Researcher: How does a nanobody grip a helical surface where small and greasy side chains lie among polar and charged ones? The target is an Hpt domain-containing protein from Gammaproteobacteria.

Target sequence: DLQAAGQAIARHEPQIFLRALHRLHGSAQILGITALQQLCAPFEAKRPDSLTPASCLEVVQRITGVIREIDDEIDALIGR

Starting nanobody: EVQLVESGGGLVQAGGSLRLSCVASGITLGDNLLAWYRQPPGNERDWVATIFGHETDYADSVKGRFTVSRDNAKNTLYLQMNSLEPEDTATYYCWDIFHNIWGQGTLVTVSS

Modeller: It has to cover the nonpolar patches while giving nearby polar groups partners. The structures and effects here are model predictions, untested by experiment. Numbering runs sequentially along each chain, without an antibody scheme. Initially, the nanobody's CDR2 lies along target residues Q3 to H12, while CDR3 covers the target's L57, V60 and Q61.

Researcher: With that as the baseline, what does F52E/E55Q/D57V/N100H do?

Modeller: Computed binding falls sharply, and no reliable pose emerges. The variant removes an aromatic ring from target G6, a salt bridge to target R11 and a hydrogen bond to target H12. Any of these could matter.

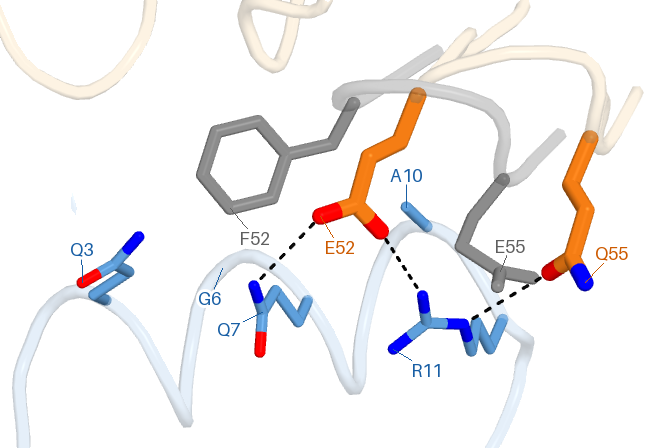
F52E and E55Q near target Q3, G6, Q7, A10 and R11, with old side chains gray, new ones orange and target residues blue. Dashes in these pictures mark polar contacts in a single prediction; the description keeps to bonds found in a majority of the models.

Researcher: And T50W/E55W/D57T/F98H?

Modeller: It is predicted to be very harmful, leaving the placement uncertain. Two tryptophans may crowd target A10, and histidine is more polar than the phenylalanine that rests against target L2 and V60.

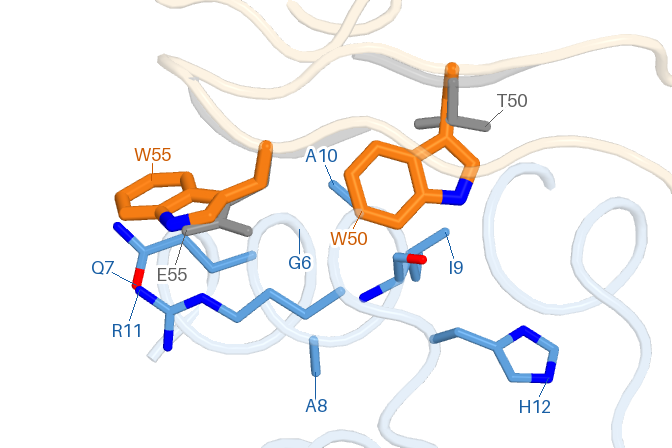
E55W and T50W beside target A10, R11 and H12.

Researcher: What about A35Y in CDR1 with W95F/H99W in CDR3?

Modeller: Expect a much weaker binder, with no dependable pose. W95 covers target L57 and Q61. Shrinking it while enlarging two peripheral residues may spoil the fit.

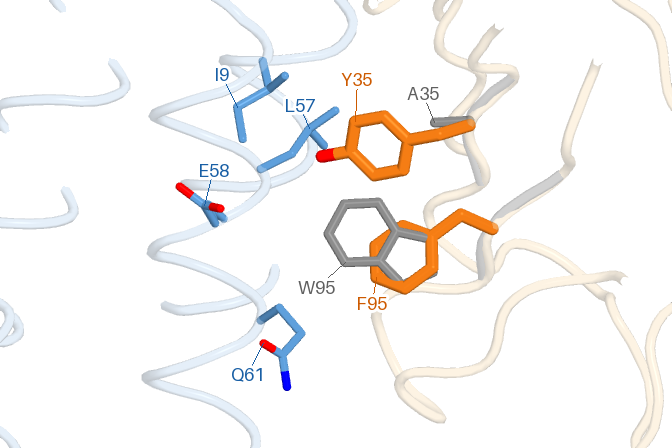
W95F and A35Y near target L57 and Q61.

Researcher: E55G alone, in CDR2?

Modeller: Predicted affinity drops steeply, and the complex is no longer well defined. Glycine gives up the salt bridge to target R11 and side-chain contact with A10, which this baseline apparently needs.

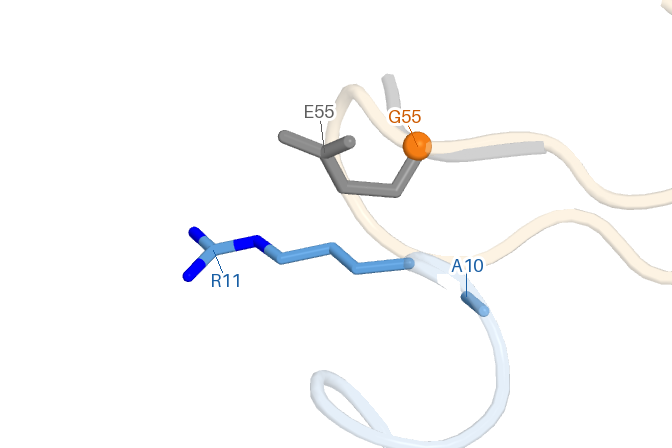
E55G beside target A10 and R11.

Researcher: How does A35I fare?

Modeller: The predicted effect is strongly negative. Alanine only grazes target L57, so a branched side chain may lack room, though there is no trustworthy pose to confirm that.

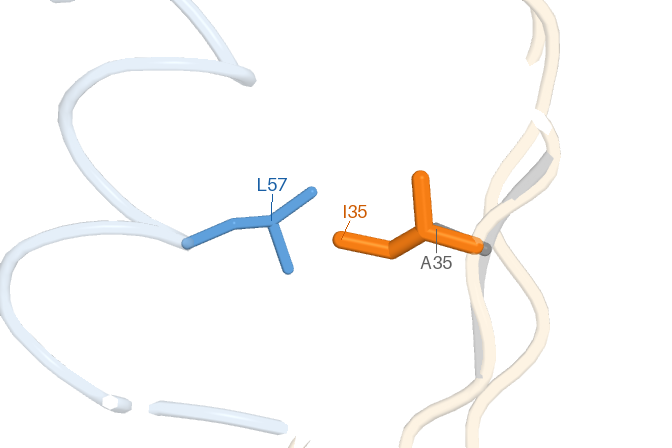
A35I near target L57.

Researcher: And I97S, in CDR3?

Modeller: Computed binding goes far down, without a settled pose. Isoleucine nestles against target L57, V60 and Q61. Small, polar serine probably leaves that largely hydrophobic patch poorly covered.

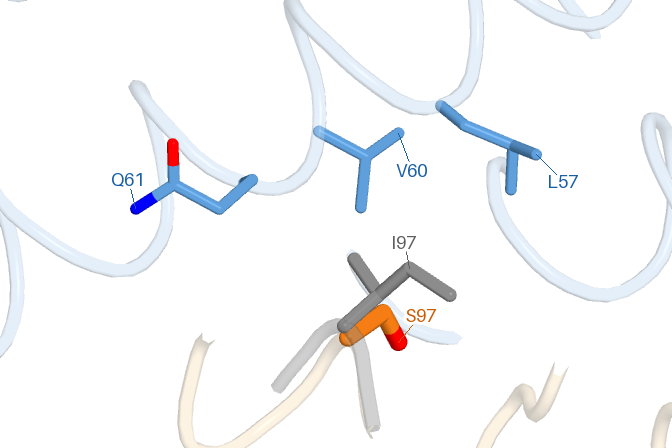
I97S facing target L57, V60 and Q61.

Researcher: What happens with L33D/I97V/N100H?

Modeller: This is expected to be a far weaker binder, with no convincing placement. Aspartate brings charge where leucine meets target G6 and L57, a plausible cost, but the other substitutions also alter interface residues.

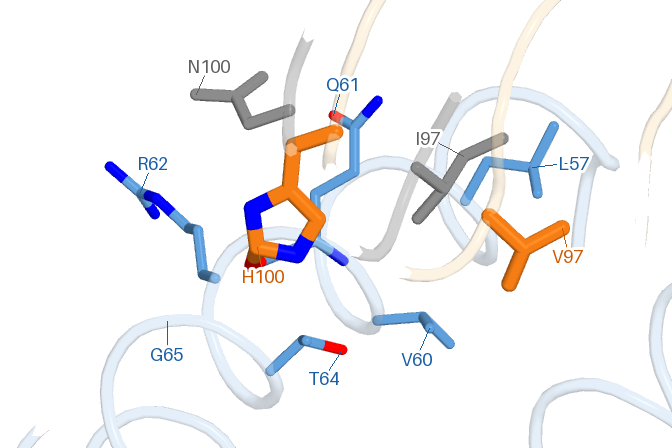
I97V and N100H near target L57, V60 and Q61.

Researcher: T56V, in CDR2?

Modeller: That is predicted to be helpful, and it becomes the baseline. Valine swaps threonine's hydroxyl for a methyl group. Both merely brush target A10, so the contacts don't explain the gain.

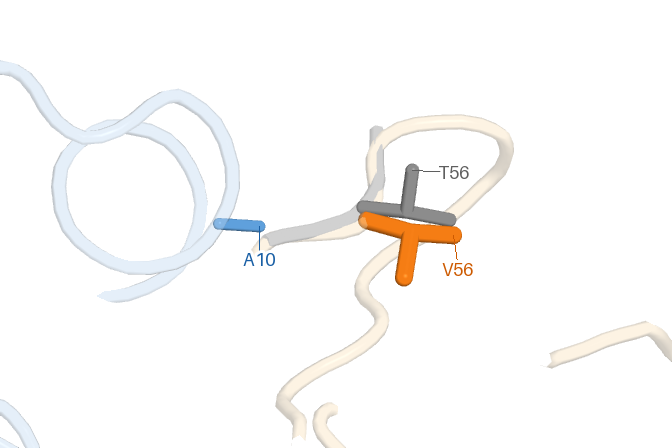
T56V beside target A10.

Researcher: On that baseline, what of I51T/F52H/D57H/W95F?

Modeller: Predicted affinity falls a long way, and the pose becomes unreliable. The variant alters the ring over target G6, the hydrogen bond partner of target H12 and the cover over target L57, so the cause is unresolved.

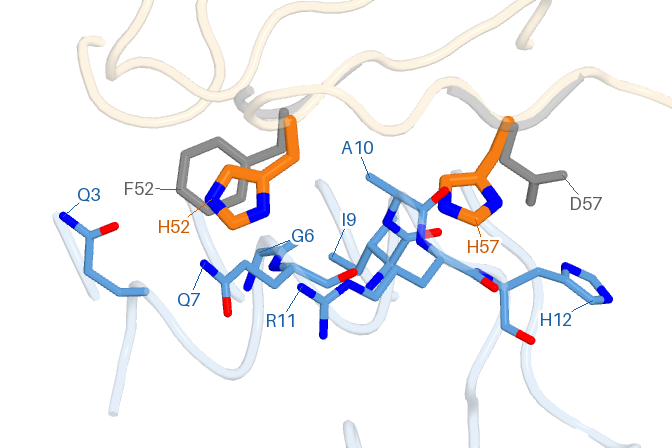
D57H and F52H near target Q3, G6, Q7, A10 and H12.

Researcher: And L33I/F52W/F98I?

Modeller: The predicted effect is heavily negative, with no clear binding mode. All three stay hydrophobic, which suggests that shape matters too around target G6, L57 and V60.

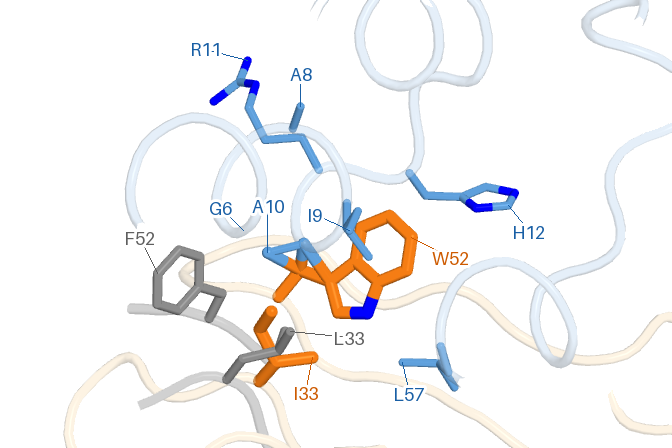
F52W and L33I near target G6, A10 and L57.

Researcher: What does F52Y/V56T/H99N give?

Modeller: It is predicted to be harmless, with about the same binding, so the baseline stays. Tyrosine keeps the ring's contacts with target Q3, G6 and Q7. N99 hydrogen bonds to target R68, which histidine only skimmed, but binder L33 loses touch with target G6. Undoing T56V may offset a gain.

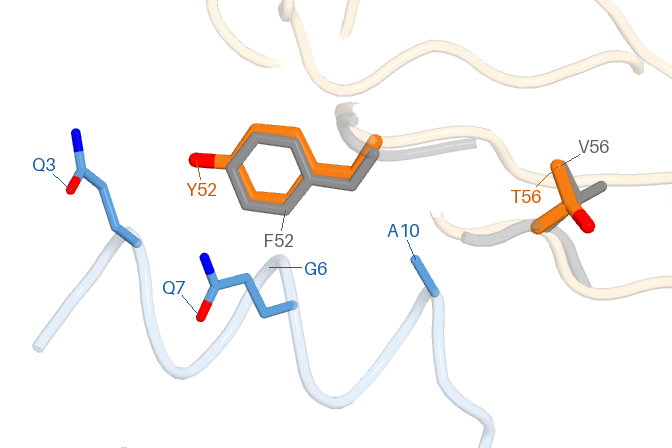
F52Y and V56T beside target Q3, G6, Q7 and A10.

Researcher: E55V by itself?

Modeller: Computed binding goes down sharply. Valine still lies against target A10 and R11 but cannot form the salt bridge, suggesting that the charge pairing matters in this loop.

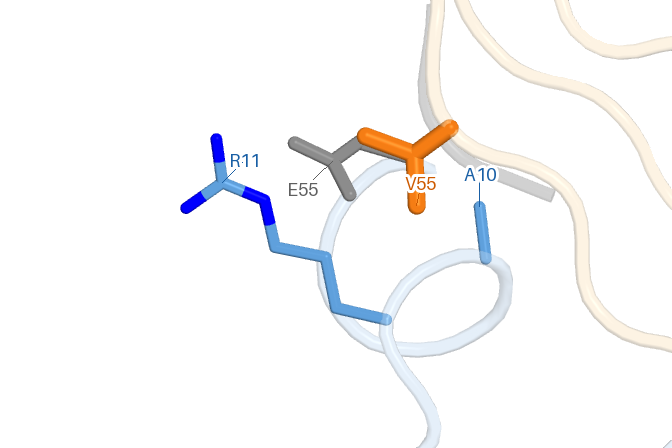
E55V beside target A10 and R11.

Researcher: How about F52Y/H54D/H99N?

Modeller: Predicted affinity rises, making this the baseline. Y52 preserves the ring contacts, N99 again bonds to target R68, and binder D57 gains a backbone-to-backbone hydrogen bond with target A10. Position 54 has no lasting target contact before or after. Compared with F52Y/V56T/H99N, this variant has D54 and retains V56, and either could explain the difference.

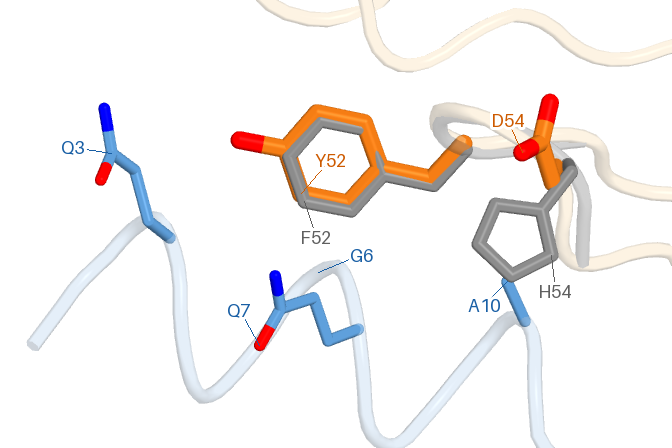
F52Y and H54D with target Q3, G6, Q7 and A10.

Researcher: What does E55G do in this setting?

Modeller: It is again predicted to be very harmful, and no credible pose forms. The carried substitutions apparently cannot make up for the lost pairing with target R11.

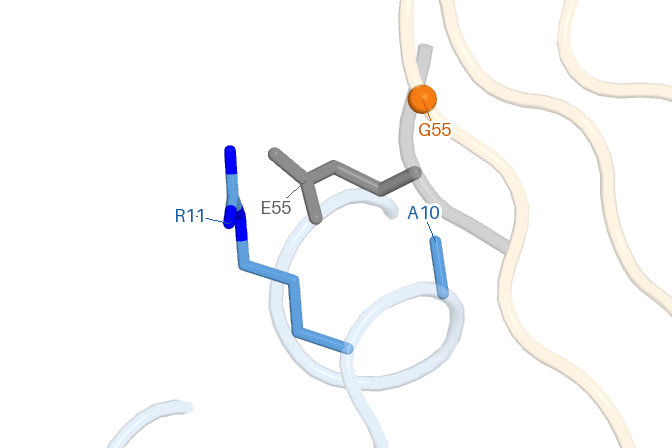
E55G near target A10 and R11.

Researcher: And L33Q/I51V/V56L/F98I?

Modeller: Expect a much weaker binder whose placement is uncertain. Glutamine puts a polar amide by target L57, and isoleucine removes the ring lying against target V60 and T64. Neither is isolated from the CDR2 substitutions.

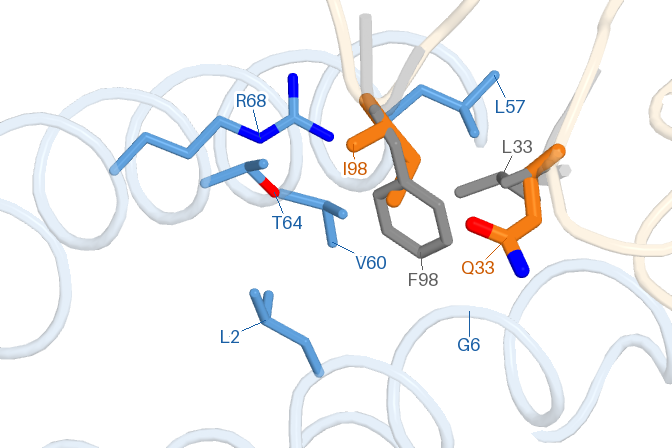
F98I and L33Q near target G6, L57, V60 and T64.

Researcher: What about G30R/E55G/V56T/D57N?

Modeller: Computed binding goes up, and all four carry forward. The salt bridge to target R11 disappears, but T56 gains a backbone-to-backbone hydrogen bond with target A10. N57 keeps its own backbone bond to A10 and trades the hydrogen bond with target H12 for one to the backbone of I9. Binder Y37 and T50 lose contact with target A54 and I9 respectively, and R30 has no persistent partner.

Glycine's flexibility may let the loop settle against the target backbone when its neighbours also change. No single substitution can take the credit.

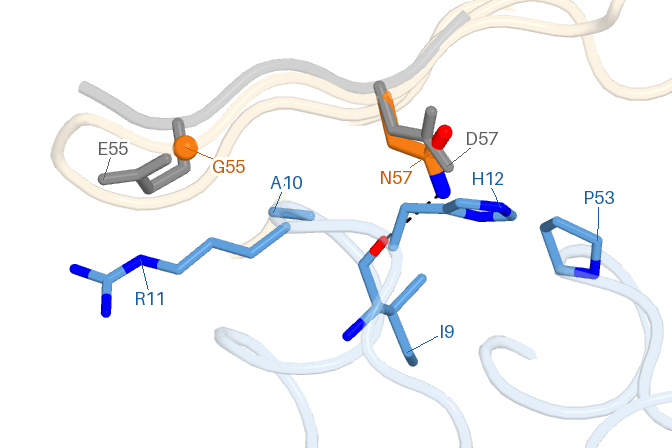
D57N and E55G beside target I9, A10, R11 and H12.

Researcher: From there, T50H in CDR2?

Modeller: The predicted effect is strongly negative. Threonine touches target A10, whereas histidine also reaches I9 and L57 and hydrogen bonds to the I9 backbone. However, binder N57 loses its bond to that backbone, L33 loses target G6 and Y52 loses target Q3. The larger ring seems to displace its neighbours.

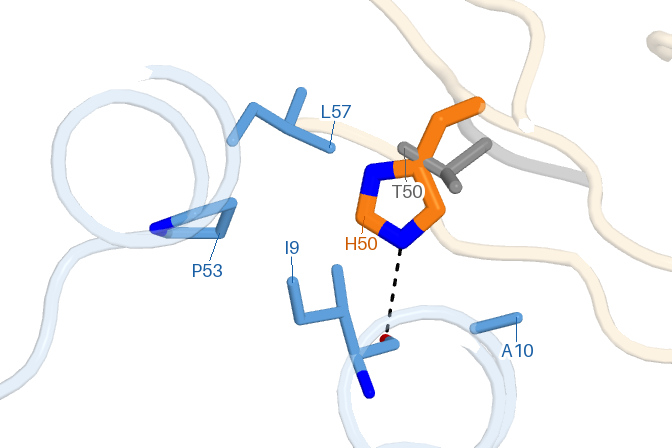
T50H among target I9, A10, P53 and L57.

Researcher: And L33Y/T50M/Y52N?

Modeller: Predicted affinity falls steeply, with no reliable pose. Larger residues at 33 and 50 may crowd the interface, while asparagine removes the ring covering target Q3, G6 and Q7.

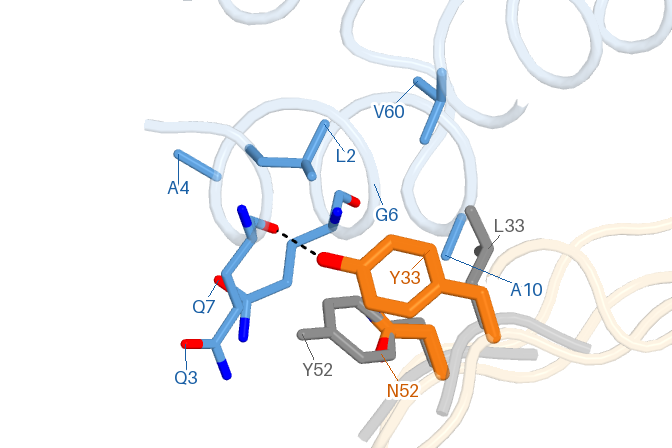
L33Y and Y52N near target Q3, G6, Q7 and A10.

Researcher: Which design comes out best, and what does this target want?

Modeller: The best carries G30R/F52Y/H54D/E55G/D57N/H99N, with position 56 back to threonine. It is expected to be a much stronger binder than the start, though its modelled interface is only moderately certain.

Final nanobody: EVQLVESGGGLVQAGGSLRLSCVASGITLRDNLLAWYRQPPGNERDWVATIYGDGTNYADSVKGRFTVSRDNAKNTLYLQMNSLEPEDTATYYCWDIFNNIWGQGTLVTVSS

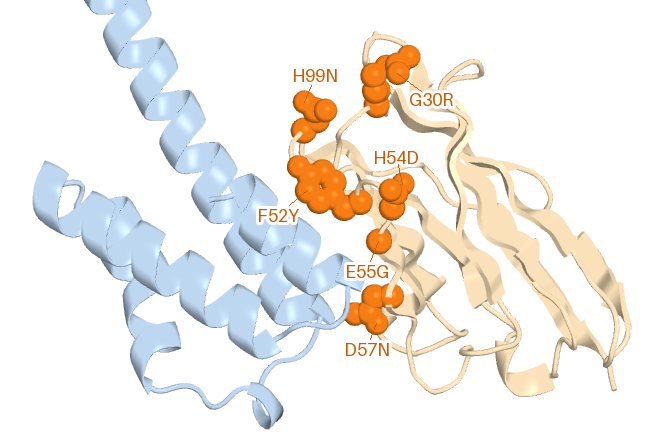
The final complex, with the target pale blue, the binder pale orange and side chains that differ from the start as orange spheres.

Modeller: The predictions favor hydrophobic cover over target L57 and V60, supplied by binder L33, W95, I97 and F98, with framework Y37 and W47 meeting target L57 and P53. Of those, only I97 is probed alone. Binder position 52 suits phenylalanine or tyrosine over target G6, and positions 35 and 50 appear to need small side chains.

At the polar edges, the favored design has N99 bonding to target R68, and T56 and N57 bonding to the target backbone at I9 and A10. The predictions argue against serine at 97, extra bulk at 35 or 50, and replacing E55 on its own. Giving up its salt bridge is favored only in the variant whose CDR2 also gains hydrogen bonds to the target backbone.